User: Here are a target, a PF06114 domain protein from Actinomycetaceae, and a 64-residue minibinder.

Target: MRLVDEAMREGVRVEHARLEGREACWDAASGTVWIDVGLGERAAAAALAHELEHVRRGDTGPQRLGVERLIDEHVARRFIDPGWYARAESLVGPDPDLIADELDLPPWVVEAWQRWVRWGSLTMRPPFRSSVLPSKF

Starting binder: MTREEQEAVADEIREKWKDEPDELTIDVSENSIDVSLPSEIVDLLEEFGIVGDNPELPIRFNKL

The two are predicted to dock like this:
């Protein structure tokens, strides 16, 4: 399912503006997800996916850190292919900022994916036991 | 799985949820690890398909 279809299904508007220090936000009062105009295409898509999880949850204000981290990890699973990650790490090393540049994604997506890879090996049956883990883990 | 391996997993779970310390309990038993978390966290884990189905170490997520 594409993000455009998801936004339409939730009945929300997606608007772009200069957000000054934020990538995105969900304004429940106006039914609008705001995305920062300075974001590249993939960064904007990741930010939208994150906010749409808040929309689906019915969130209207700040959420606890655990919720935010789980949402970030869920988004990362959607935007990072393990093969793409392995190639990026082999080229630039395990630094999430360098990997993010290589994958054309925000660093928070890579950081979340690295947390997910570590966490997922505890909770999920194989084949989640990837032979390609960030060497910094 | 050995007791040492179970305790290592429990330590990883504590680290994962360290910012929720007052609302986390972990019970390690012979055959499973029971992790109790705030209900909205458990609901989200279920929604995201995180179900603890590793057959070598069953993890159960319970609502506080």
């Amino acid at each position: 399912m594409r993000l455009v279809d998801e936004a339409m299904r939730e009945g929300v508007r997606v608007e772009h503006a200069r957000l000054e220090g934020r990538e995105a936000c969900w304004d429940a009062a106006s039914g609008t997800v705001w995305i920062d105009v300075g974001l590249g295409e993939r960064a904007a898509a990741a930010a939208l996916a994150h906010e749409l999880e808040h929309v689906r949850r019915g969130d209207t204000g700040p959420q606890r850190l655990g919720v935010e981290r789980l949402i970030d990890e869920h988004v990362a699973r959607r935007f990072i292919d393990p093969g793409w990650y392995a190639r990026a790490e082999s080229l630039v090393g395990p630094d999430p900022d360098l990997i993010a540049d290589e994958l054309d994604l925000p660093p928070w997506v890579v950081e979340a994916w690295q947390r997910w890879v570590r966490w997922g090996s505890l909770t999920m049956r194989p084949p989640f036991r990837s032979s390609v883990l960030p060497s910094k883990f | 799985m050995t007791r040492e391996e179970q305790e290592a997993v429990a330590d990883e779970i504590r680290e994962k949820w360290k910012d929720e310390p007052d609302e986390l309990t972990i019970d390690v038993s012979e055959n499973s690890i029971d992790v109790s978390l705030p209900s909205e966290i458990v609901d989200l884990l279920e929604e995201f398909g995180i179900v603890g189905d590793n057959p070598e170490l069953p993890i159960r997520f319970n609502k506080l």

Where do they meet?

Advisor: The site is mostly helical. Target V67, L70, I71, W116, W119 and L122 offer hydrophobic surface, bordered by charged residues including R57, R64, R69, E73 and R118. The binder covers it with two helices, loops and a strand. All structures and binding effects here are computed, not measured.

User: What do the binder mutations E40->D, F48->Y and D53->K do together?

Advisor: Computed binding stays about level, so the starting design stands. In helix 2, D40 keeps a salt bridge to target R64 but loses the one to R57. Y48 gains a hydrogen bond to target E53 while giving up I71 and R77. In the loop, K53 trades target T123 and R125 for M124. These changes may offset one another.

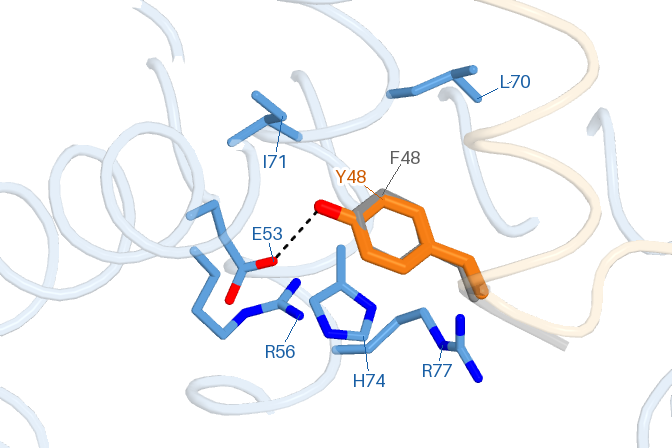
F48->Y near target E53, L70, I71 and H74, with the old side chain gray, the new one orange and target residues blue. In every panel, a dashed line is a polar contact in that particular model; only those that persist from model to model count as bonds in the text.

User: What about E12->Q, P38->I and D53->E?

Advisor: The combination is computed to be very unfavorable, and no reliable bound structure emerges. Q12 cannot retain helix 1's salt bridge to target R118, and replacing the proline beside target R64 may loosen a binder loop. The cause remains uncertain.

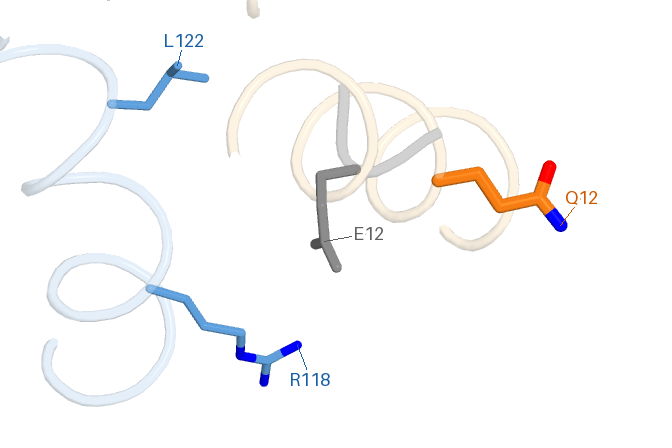
E12->Q beside target R118 and L122.

User: And V9->A with E40->D?

Advisor: This variant is expected to be a stronger binder and becomes the best design so far. A9 in helix 1 still touches target L122. D40 holds target R64 but loses R57 and V67, while binder F61 moves from target W119 to T123. These contacts do not explain the gain.

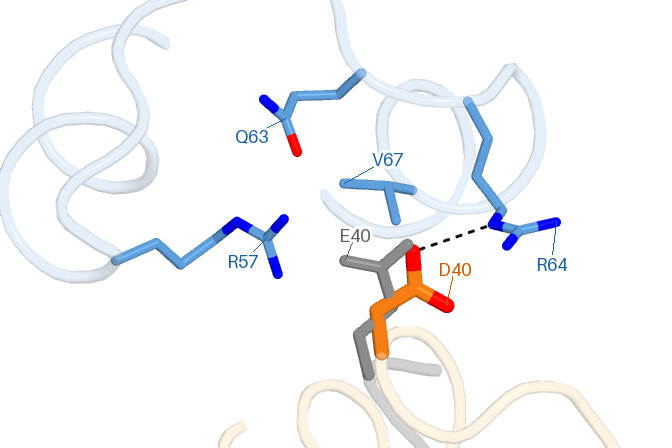
E40->D near target R57, R64 and V67.

User: What happens on adding D53->R and N54->S?

Advisor: The modelled interaction gets weaker, so the pair is set aside. Binder D53 has a salt bridge to target R125 and a backbone hydrogen bond to T123, whereas R53 only grazes T123. S54 loses the asparagine's hydrogen bond to target L122 and its contact with M124. The loop seems to lose its grip.

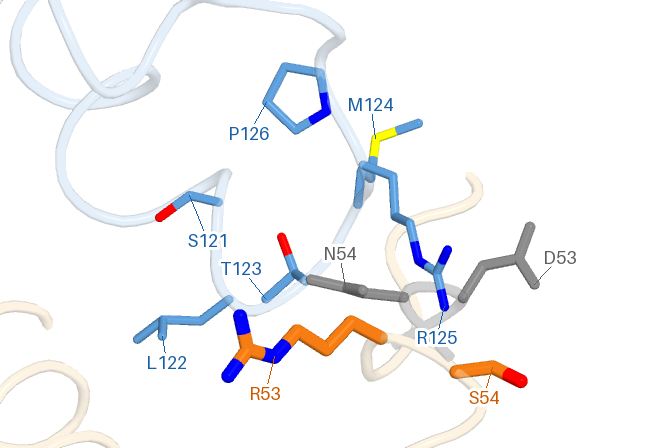
D53->R and N54->S beside the target stretch from S121 to P126.

User: And those two together with W17->F?

Advisor: Computed binding goes up, and all three join the best design so far. Only W17->F, in helix 1, separates this from the previous variant, so it makes the difference in this setting. F17 itself hardly reaches target W119, but binder I13 now rests on W119, I41 meets target V67 and L70, and R53 keeps the backbone bond to T123. The smaller ring may let its neighbors settle closer.

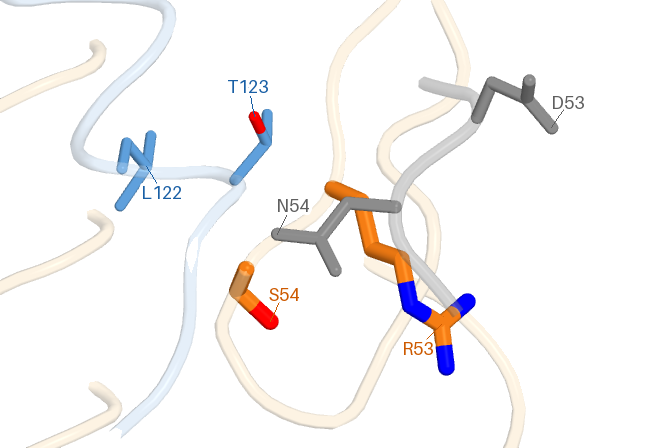
D53->R and N54->S near target L122 and T123, with the old binder superimposed on the new pose.

User: How do I41->F and R53->Q fare?

Advisor: The variant is expected to be a much weaker binder. F41 in helix 2 adds target G66 to the isoleucine's contacts with V67 and L70, while Q53 loses the backbone bond to target T123. The ring may be too bulky there, or the loop may suffer; the two cannot be separated.

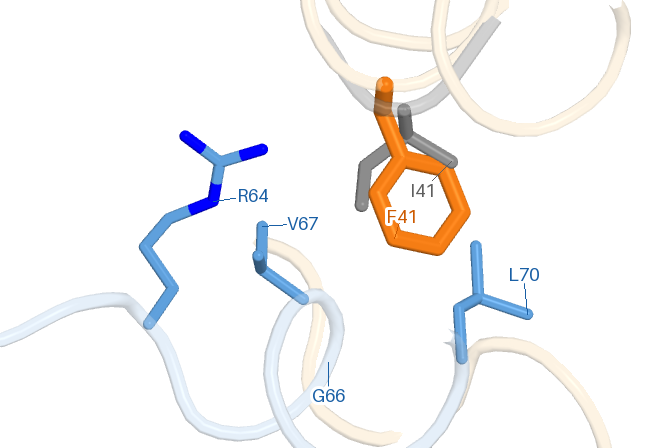
I41->F against target G66, V67 and L70.

User: What of L44->V, I50->L and P55->S?

Advisor: Together they are computed to be unfavorable. The shorter V44 no longer reaches target R57, L50 shifts from target W116 to W119, and S55 has no lasting contact. Binder I41 also leaves target V67 and L70, which suggests that helix 2 sits less snugly.

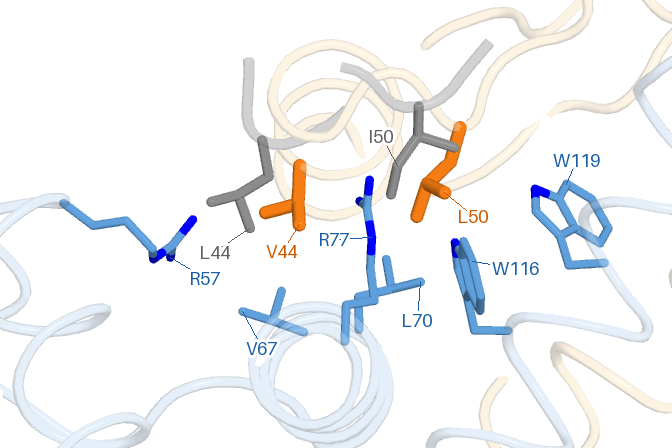
L44->V and I50->L near target R57, V67, L70, W116 and W119.

User: What does F48->H with R53->F do?

Advisor: Computed binding goes down. Binder F48 lies against target E53, L70, I71 and H74, and the smaller, more polar histidine retains only H74, plus the backbone bond to R77. Lost hydrophobic contact is a plausible cause, though F53 also moves its backbone bond from target T123 to L122.

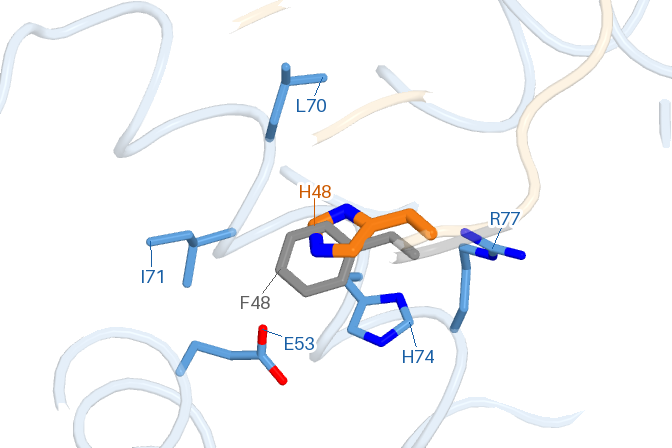
F48->H among target E53, L70, I71, H74 and R77.

User: And P38->L with I50->L?

Advisor: The modelled interaction gets far weaker, with no dependable bound arrangement. Before the change, binder P38 skims target R64 and I50 rests on W116. Both variants that replace P38 lack a reliable pose, hinting that its rigidity matters, but each carries other mutations.

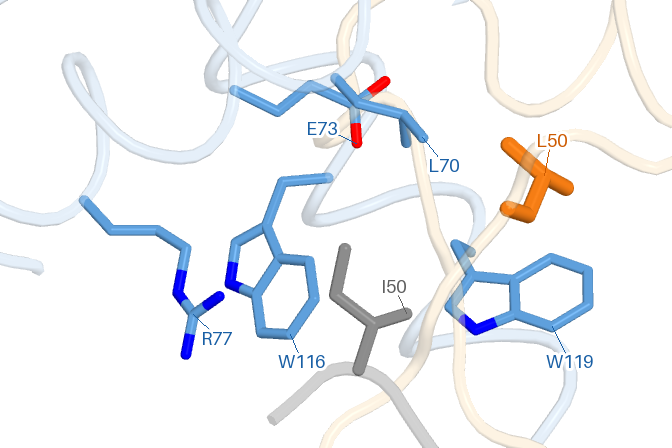
I50->L near target W116 and W119, with the variant superimposed on the earlier design's pose.

User: How about K16->Y and R53->E?

Advisor: This is expected to be a weaker binder. In helix 1, Y16 replaces lysine's salt bridge to target E73 with a hydrogen bond and packing, stays on W119, and adds a backbone bond to R69. Binder E53 keeps the bond to target T123. Elsewhere, the salt bridge to target R118 and backbone bonds to R77 and W119 disappear, which may outweigh the gains.

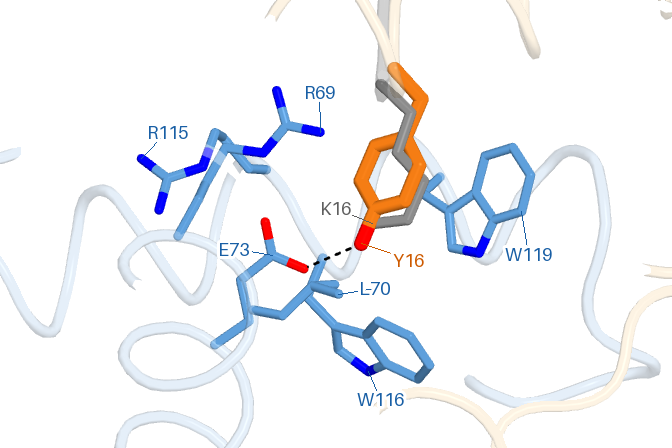
K16->Y near target R69, E73 and W119.

User: And K16->Y with A9->V?

Advisor: This pair is computed to be favorable, giving a new best design so far. Tyrosine suits the spot chemically, hydrogen bonding to target E73 while packing against W119, and this time the other bonds survive. The restored V9 makes no lasting target contact. The contrast with the previous variant could come from keeping R53, restoring V9, or both.

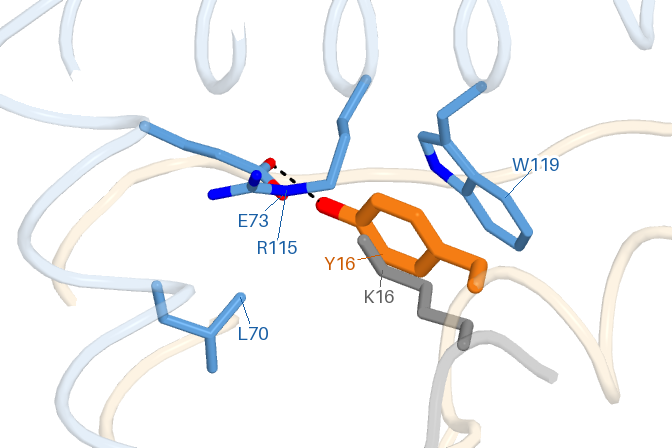
K16->Y beside target E73 and W119.

User: What follows from V9->A and D40->I?

Advisor: Computed binding drops sharply. A9 only brushes target L122, and I40 exchanges the salt bridge to target R64 for contact with V67. Since earlier best designs tolerate A9, losing the acid is the likelier cause, even though binder E23 now pairs with R64.

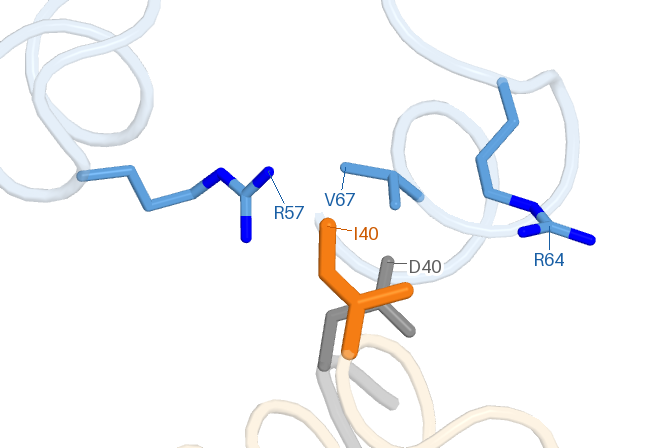
D40->I near target R57, R64 and V67.

User: What about E4->Q and F17->V?

Advisor: The modelled interaction becomes much weaker. Binder position 4 has no lasting target contact either way, but V17 loses the phenylalanine's packing on target W119. Valine is probably too short, so a smaller side chain here seems to help only up to a point.

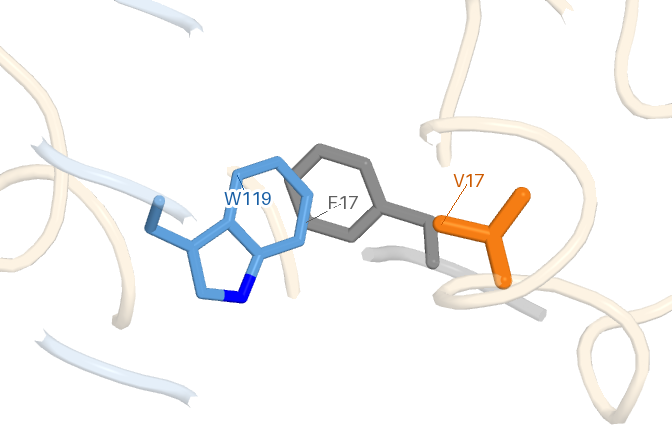
F17->V beside target W119.

User: And the loop mutations V51->L and P55->S?

Advisor: They are computed to be strongly unfavorable, and the binder shifts on the target. L51 loses the backbone bond to target W119, and S55 loses proline's faint contacts with L122 and T123. Binder I59 leaves W119 as well. Either mutation could be reshaping the loop.

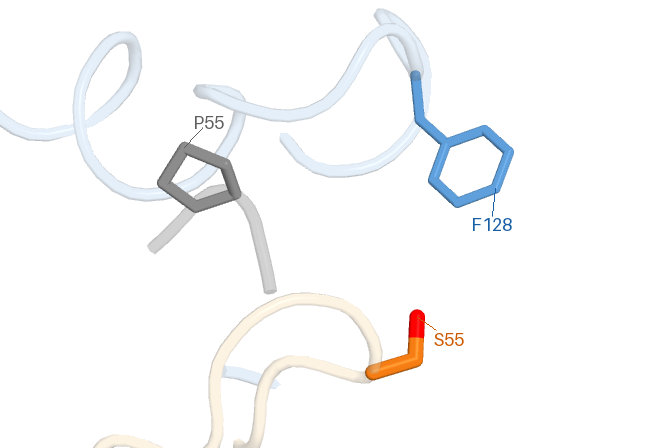
P55->S near target F128, with the old binder superimposed on the new pose.

User: How does E5->K with I59->A turn out?

Advisor: A far weaker binder is expected. Neither residue at binder position 5 holds the target, whereas I59 in strand 3 lies against target W119 and alanine does not. V51's backbone bond to W119 also goes. Removing that hydrophobic support is the more likely cause.

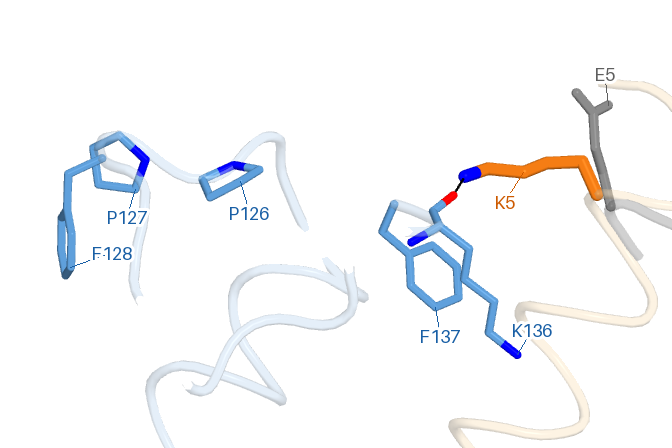
E5->K with target P126, P127, F128, K136 and F137.

User: What do Y16->W and F61->Q do?

Advisor: Computed binding falls steeply, and no trustworthy pose is found. Both original rings pack on target W119. Tryptophan lacks the hydroxyl suited to target E73, and glutamine removes an aromatic ring from strand 3, so either could be responsible.

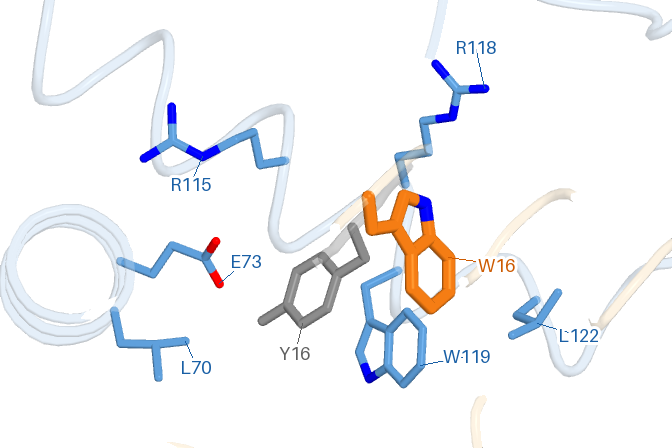
Y16->W near target E73 and W119, with the variant superimposed on the earlier design's pose.

User: And K18->P with R53->D?

Advisor: The modelled interaction gets weaker. In the loop after helix 1, P18 packs on target R69 and removes a positive charge from beside it. However, D53 loses arginine's packing and backbone bond with target T123. That loss, or strain from the proline, may outweigh the relief of repulsion.

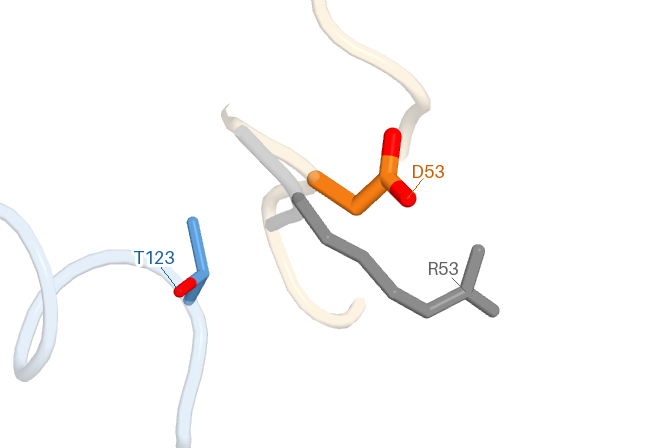
R53->D beside target T123.

User: Which design is best overall?

Advisor: It is the variant that adds K16->Y and restores V9. It differs from the start by K16->Y, W17->F, E40->D, D53->R and N54->S, and is expected to be a much stronger binder, with a confidently predicted interface.

Its sequence is: MTREEQEAVADEIREYFKDEPDELTIDVSENSIDVSLPSDIVDLLEEFGIVGRSPELPIRFNKL

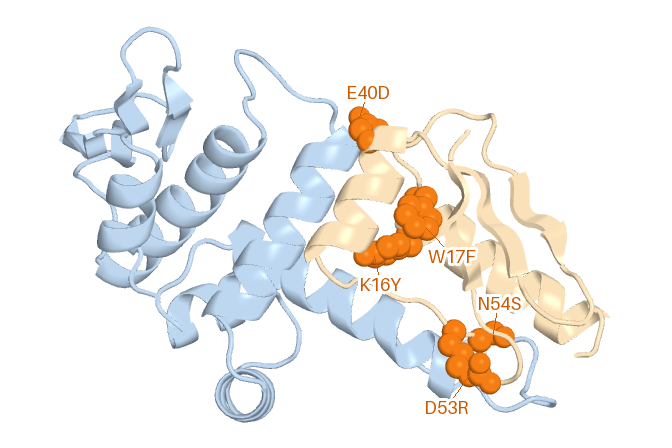
The final complex, with the target pale blue, the binder pale orange and side chains that differ from the start as orange spheres.

User: What does this target want from a binder?

Advisor: The predictions favor hydrophobic cover in two places. Target W119 is surrounded by binder I13, Y16, F17, I59 and F61, with Y16 also hydrogen bonding to target E73 and I50 resting on nearby W116. The target surface around V67, L70 and I71 takes binder I41, L44, L45 and F48, with aliphatic side chains at the first three and a nonpolar ring at 48.

Around these, the predictions favor acids at binder 12, 19, 20 and 40, facing target R118, R69 and R64, and a loop whose backbone at 51 and 53 bonds to target W119 and T123.

They disfavor variants that shrink binder 17 to valine, trim 44 or 59, enlarge 41, make 48 histidine or 61 glutamine, remove the acid at 40, or replace P38 or P55. Because these mutations come in combinations, each individual warning is an inference.